Researcher: A loop leucine of the bacterial Fe(2+)-trafficking protein nestles against the base of this antibody Fv's CDR-H3.

The target is: MSFTCKRCGQNEGQFEKTPYPGPYGSTILENTCQSCWNEWFDASLIMLNEYRMNLLDPRHAELYDRQMLAFLGLSESEEDDPNLILKPPENPPH

The starting Fv is: VH: QVQLVQSGAEVKKPGASVKVSCKASGYTFTDADINWMRQAPGQGLEWMGWIDPDSGETTYADKFQGRVTFTLDTSISTAYMELSRLRSDDTAVYYCARDSGKWSADIQVFFIWGQGTLVTVSS VL: DVVMTQSPLSLPVTLGQPASISCRSSQSLDNDFYYKLLHWYLQKPGQSPQLLIYLAYVHASGVPDRFSGSGSGTDFTLKISRVEAEDVGVYYCMQDVTEPYTFGQGTKLEIK

Modelled complex:
Amino acid sequence: MSFTCKRCGQNEGQFEKTPYPGPYGSTILENTCQSCWNEWFDASLIMLNEYRMNLLDPRHAELYDRQMLAFLGLSESEEDDPNLILKPPENPPH
Amino acid sequence: QVQLVQSGAEVKKPGASVKVSCKASGYTFTDADINWMRQAPGQGLEWMGWIDPDSGETTYADKFQGRVTFTLDTSISTAYMELSRLRSDDTAVYYCARDSGKWSADIQVFFIWGQGTLVTVSS
Amino acid sequence: DVVMTQSPLSLPVTLGQPASISCRSSQSLDNDFYYKLLHWYLQKPGQSPQLLIYLAYVHASGVPDRFSGSGSGTDFTLKISRVEAEDVGVYYCMQDVTEPYTFGQGTKLEIK
């Protein structure tokens, strides 16, 4: 079976080893190309900063995973989750 | 609340051994590696190695290989660092730290540190 | 071993002024997955180190907006836009690209 990225549909750039080990590691390996992962990674760093997410807090860790799966087209949600991304700060960072 | 609480200060003679404990709370102990660092008085930080509480796998920095041993007691969520054949230049504050855990095994970000344990080695 | 070199080693600053700390590594800290494996820790007087910035620019929990990190490759910078009294301490950069993980020598920030 050929690889097809769930986000962009391209057939190239599959990882040889998951970039995100953990419960979703195999899902990402099988369904996400490197370029889509890089786009998520860039977005995720902005999100972590703007929402001051604490990766030690299980709620924030779960929210991170939900944003990741939705961004990469891997979420089981056929129904949009209105809380998939927290609102950006109303004031710009310093 | 995630915490790492270390055992109290120790005074040792050269040639002895010391065992420092690091008790974790506020998270599932097997979810993240425990790293050990030390800091000689007035000096910077030095990484000593890590232990994976899930598998028991250890890595030791070459400088400490053969003198340091990391162990666990998972029933009380506690990691231990034992340093043998102590020398006066082993005088330092020893820290345990919890890494990022599930986020990535390839990234060693020390999110929480213990309060430190002063080990003094003097003749 | 990857050598981490900080400058300056001593940084006296007037309250409210900006501060900038450089960290230079002996090899690139970038990887192929856009990770910049450079982290900043602050050790306040009498305390254990605390995480300040990770992956070159991500704030740890509770870190004020006046702190920012930047850089790539071998050159990284931590900036404080307006120094406050609580910022006093020793700042360490750390790499985790390869074992042994190594720290810079530290930059002691003091209020003059």

What else does the site offer?

Modeller: Besides that leucine, L56, a proline-rich loop around Y20 meets CDR-H3 and CDR-L1, while a helix bearing F41, L45, L48 and N49 faces the light chain. Binder residues are marked heavy or light, and unmarked ones are the target's. Numbering is sequential along each chain. All structures and outcomes here are computed, not measured.

Researcher: What does light Y35V/V58E do?

Modeller: It is predicted to weaken binding greatly. In the start, light Y35 hydrogen-bonds to the P19 backbone and leans on F41, while light V58 rests on L45 and L48. The variant cannot be placed reliably. A charge against those leucines is plausibly costly, though either edit could be responsible.

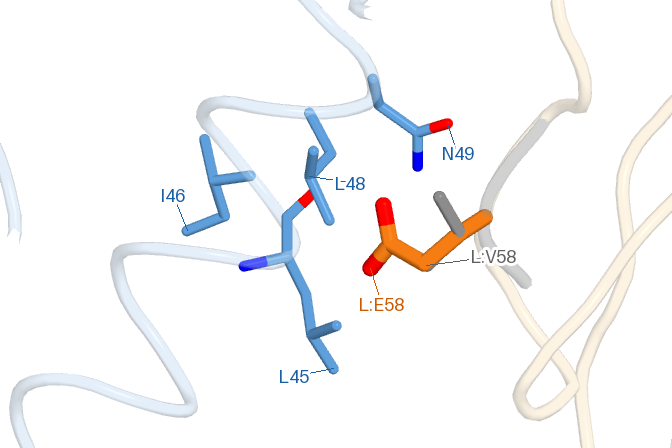
Light V58E laid onto the earlier pose near target L45, L48 and N49, with the old side chain gray, the new one orange and the target blue. Throughout, dashed lines are the polar contacts of just the one model drawn; a bond that most other predictions lack is treated as absent in the text.

Researcher: And heavy K102Y/S104L, in CDR-H3?

Modeller: Predicted affinity increases sharply, making this the running best. Heavy K102's salt bridge to target D65 becomes a tyrosine hydrogen bond, with the ring lying along Y20 through P23. Heavy L104 reaches L55, where serine only grazed P21. Added nonpolar contact may explain the gain, but the pose also shifts.

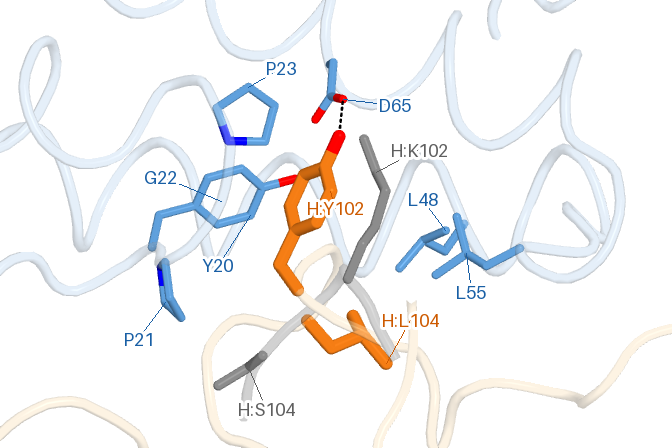
Heavy K102Y/S104L beside target Y20 through P23, L55 and D65.

Researcher: What about heavy Y102H/W103L with light Y35P/Y57F?

Modeller: The set is predicted to be harmless, and the running best stands. Heavy H102 keeps the bond to target D65, and heavy L103, like the tryptophan, touches L55, A61 and Y64. Light P35 gives up a hydrogen bond to D42 but meets F41, and light F57 still covers L45 and N49.

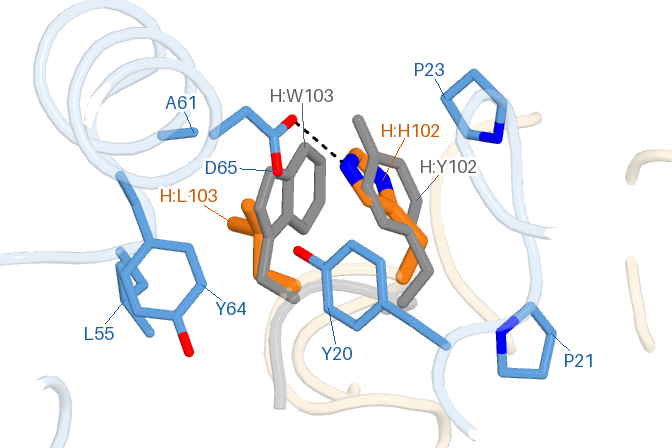
Heavy Y102H/W103L among target Y20, L55, Y64 and D65.

Researcher: Heavy F111S with light Y54T?

Modeller: The calculation strongly disfavors it, and no dependable pose emerges. Serine removes the heavy F111 ring that sits on L56. Light Y54, in the framework, hardly reaches L48, though it might support neighbouring loops.

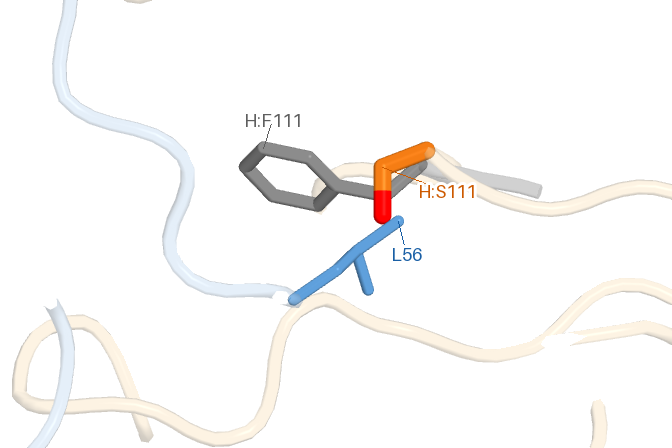
Heavy F111S laid onto the earlier pose beside target L56.

Researcher: How does heavy Y102H/W103L fare alone?

Modeller: Predicted affinity is about unchanged, so it is not carried forward. The bond to target D65 from heavy position 102 survives, and heavy L103 again meets L55, A61 and Y64. The tryptophan's hydrogen bonds seem dispensable in this setting.

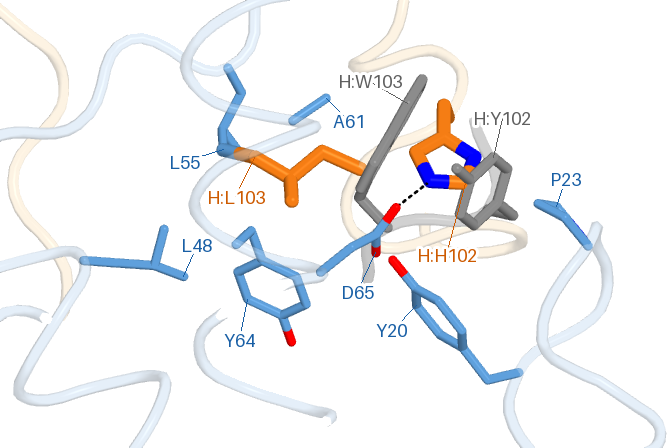
Heavy Y102H/W103L with target P23, L55, A61, Y64 and D65.

Researcher: And heavy Y102K/W103K?

Modeller: That variant is less likely to bind, by the model. Heavy K102 merely brushes P21. Heavy K103 bonds to Y20 and pairs with target D65 but leaves L55 and Y64, suggesting that polar contacts do not repay the lost packing.

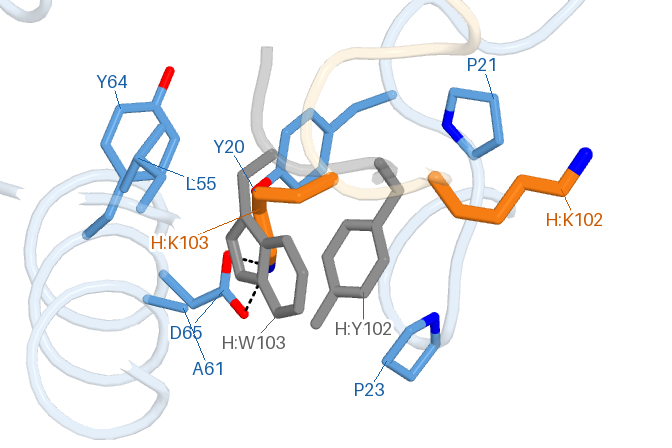
Heavy Y102K/W103K near target Y20, P21, Y64 and D65.

Researcher: What happens with heavy Y102T and light Y57V?

Modeller: The pair is predicted to strengthen binding and becomes the running best. Heavy T102 has no lasting target contact, while light V57 stays on L45 and makes a backbone hydrogen bond to N49. The pose shifts, bringing heavy W103 onto L48 and light F33 onto K17 and T18, though some contact with L56 goes. The new seating may outweigh the loss of the heavy Y102 ring.

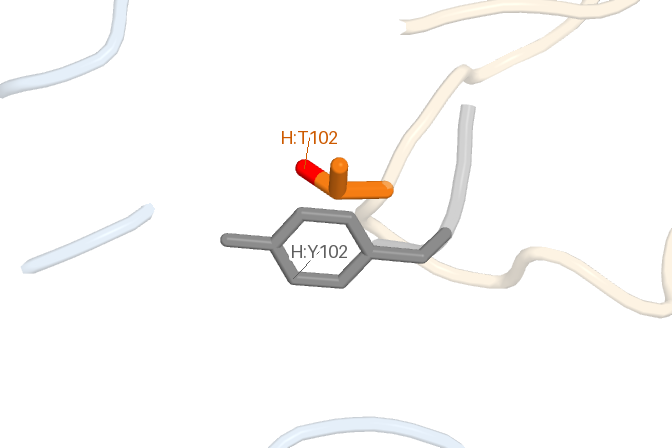
Heavy Y102T, with the old binder laid onto the new pose and no target residue close enough to draw.

Researcher: Heavy D106R with light F33L?

Modeller: Predicted affinity decreases. Heavy R106 keeps contact with P21 and bonds to the T18 backbone, but puts a positive charge beside K17. Light L33 retains F15 and P19 while losing K17, T18 and a backbone bond to W37. Repulsion and reduced coverage could both contribute.

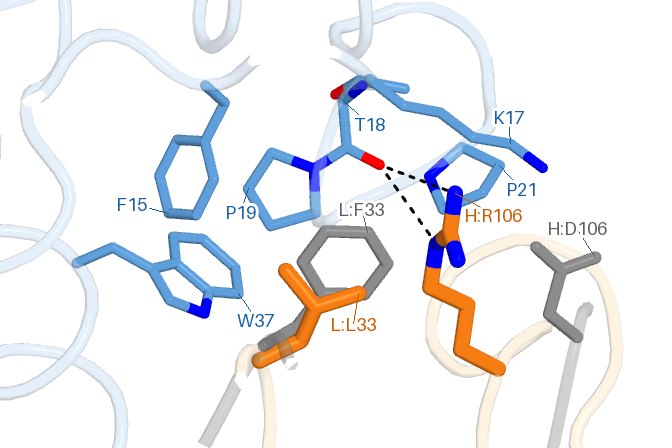
Light F33L and heavy D106R around target F15, K17, T18 and P19.

Researcher: How about heavy L104N/F111A with light F33I/V57I?

Modeller: Together they are predicted to be harmful. Heavy N104 and heavy A111 still touch Y20 and L56 respectively, and light I57 keeps the valine's contacts. Light I33, however, lets go of F15, K17 and T18. Less nonpolar coverage is a reasonable explanation, though no edit is isolated.

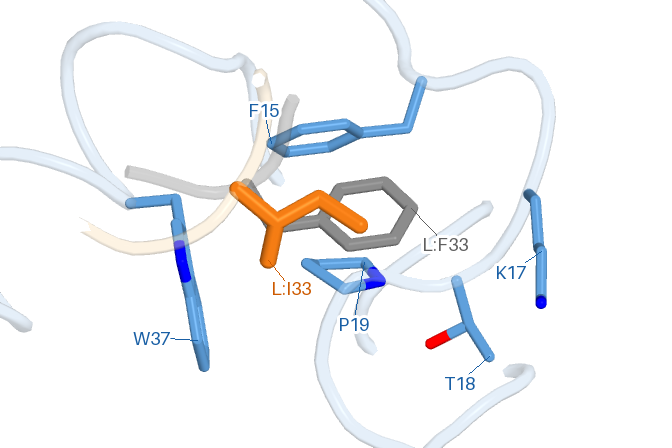
Light F33I against target F15, K17, T18, P19 and W37.

Researcher: Heavy D106P with light D32G/V58A/S61N?

Modeller: By the model, this is far less likely to bind. Light A58 no longer fills the space against L45 and L48, heavy P106 only skims P19 and P21, and the pose moves, taking heavy W103 off L48. Light G32 gains a backbone bond to Q34 and light N61 stays on N54, apparently without compensating.

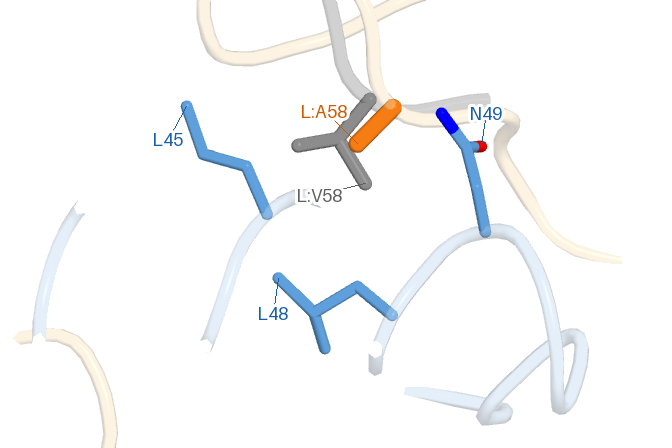
Light V58A facing target L45, L48 and N49.

Researcher: What of light F33V/Y54L/V57L/V58I?

Modeller: Predicted affinity falls steeply. These edits alter both the ring spanning F15 to P19 and the surface facing L45 and L48. The replacements are all hydrophobic, so shape may matter, but without a trustworthy pose the contacts cannot settle it.

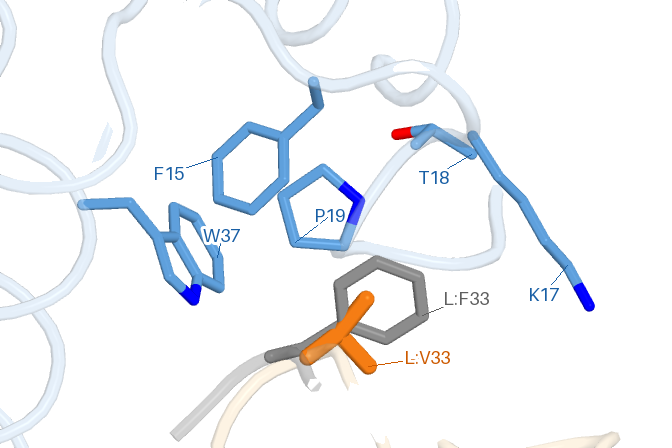
Light F33V with target F15, K17, T18, P19 and W37.

Researcher: And heavy R98V with light Y34S/Y35M/V58G?

Modeller: This is strongly disfavored by the calculation. Light S34 loses the tyrosine's packing and its hydrogen bond to D42. Light M35 still meets W37 and F41 but drops the bond to P19, and light G58 abandons L45 and L48. Heavy R98 is only marginally on L56 beforehand, so the light-chain losses seem the likelier cause.

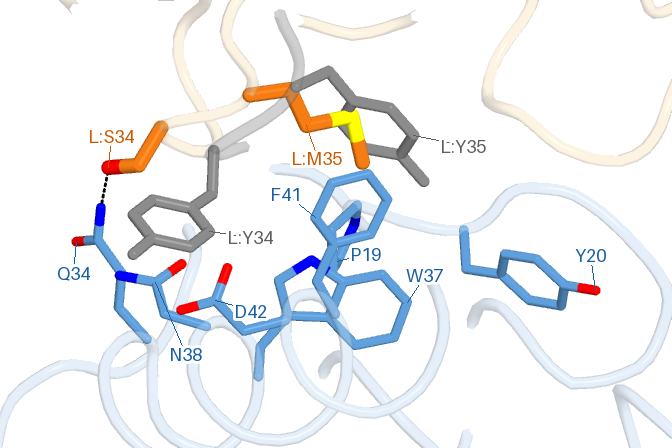
Light Y34S/Y35M near target P19, W37, N38, F41 and D42.

Researcher: Heavy F110P with light A60G?

Modeller: The calculation is essentially indifferent, and the running best stays. Neither position holds a steady target contact before or after, which may explain the tolerance.

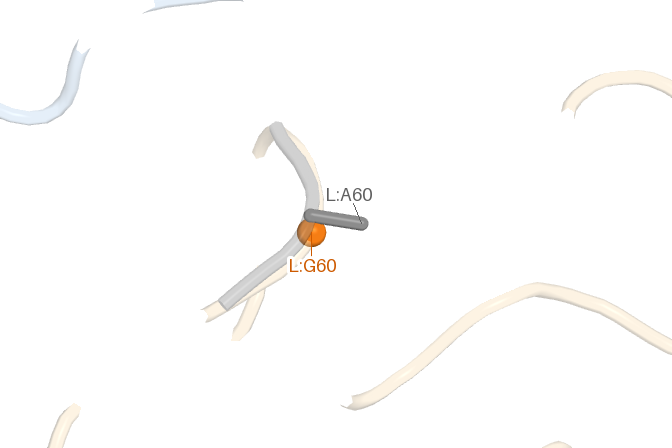
Light A60G, with no target residue near enough to draw.

Researcher: What does heavy S100A/W103L with light Y34G/V57F do?

Modeller: It is predicted to weaken binding greatly. Heavy L103 keeps L55 and Y64 but misses L48, and light G34 gives up the tyrosine's hold on N38, F41 and D42. Heavy position 100 stays off the target, and light F57 preserves the valine's contacts. Since heavy W103L is tolerated in earlier variants, light Y34G is a suspect, although tryptophan may matter more in this pose.

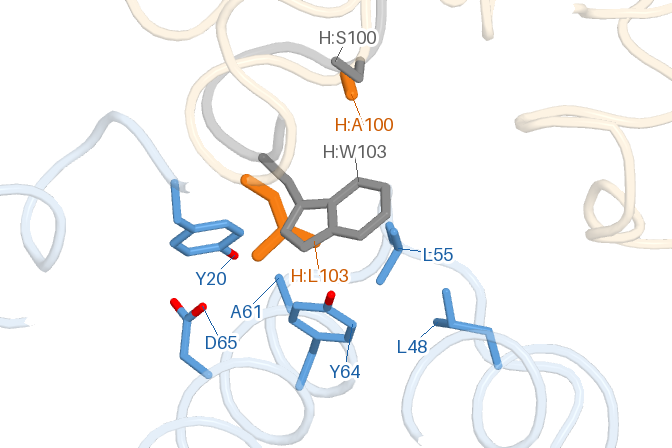
Heavy S100A/W103L with target Y20, L48, L55 and Y64.

Researcher: And heavy T102H with light D30E/D32E/A60G?

Modeller: The calculation favors it, and it becomes the running best. Light D32 barely reaches F15 and Q34, whereas the longer glutamate forms a salt bridge with K17. Heavy H102 just grazes P21 and G22, and the other edited residues have no steady contact. Heavy A105 gains a backbone bond to P19 and heavy L104 meets F41, while light Y34 leaves N38 and F41. The salt bridge is a plausible contributor, but is not tested alone.

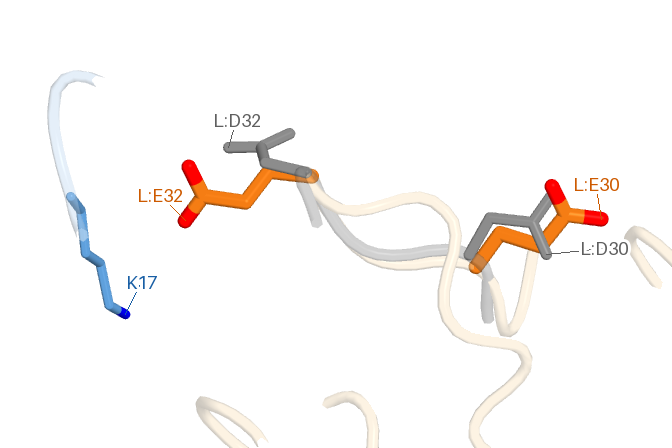
Light D30E/D32E with target K17.

Researcher: Which design comes out best overall?

Modeller: That one, which carries heavy K102H/S104L and light D30E/D32E/Y57V/A60G relative to the start. Its interface is confidently modelled, and its predicted binding is far stronger than the start's.

Its sequence is: VH: QVQLVQSGAEVKKPGASVKVSCKASGYTFTDADINWMRQAPGQGLEWMGWIDPDSGETTYADKFQGRVTFTLDTSISTAYMELSRLRSDDTAVYYCARDSGHWLADIQVFFIWGQGTLVTVSS VL: DVVMTQSPLSLPVTLGQPASISCRSSQSLENEFYYKLLHWYLQKPGQSPQLLIYLAVVHGSGVPDRFSGSGSGTDFTLKISRVEAEDVGVYYCMQDVTEPYTFGQGTKLEIK

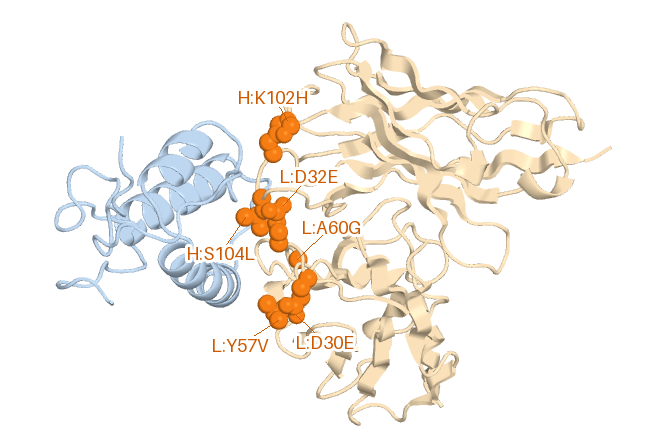
The whole final complex, with the target pale blue, the binder pale orange and side chains that differ from the start as orange spheres.

Researcher: So what does this target want from a binder?

Modeller: The predictions favor well-fitted nonpolar contacts bordered by complementary charges, although grouped edits make each assignment an inference. Light V58 suits L45 and L48, and light F33 suits the stretch from F15 to P19. Every variant replacing either is disfavored. Heavy position 103 appears to need a bulky hydrophobe against L55 and Y64, with tryptophan also reaching L48. Heavy L104 covers Y20 and F41, and heavy F111 supplies a ring for L56.

Around that core, acidic light E32 and heavy D106 pair with K17, light D65 pairs with R52, and light V57 and light H59 hydrogen-bond to N49. Heavy position 102 accepts varied side chains. The predictions argue against positive charge beside K17, charged residues on the hydrophobic patches, and trimming the aromatics at heavy 111 or light 33, 34 and 54.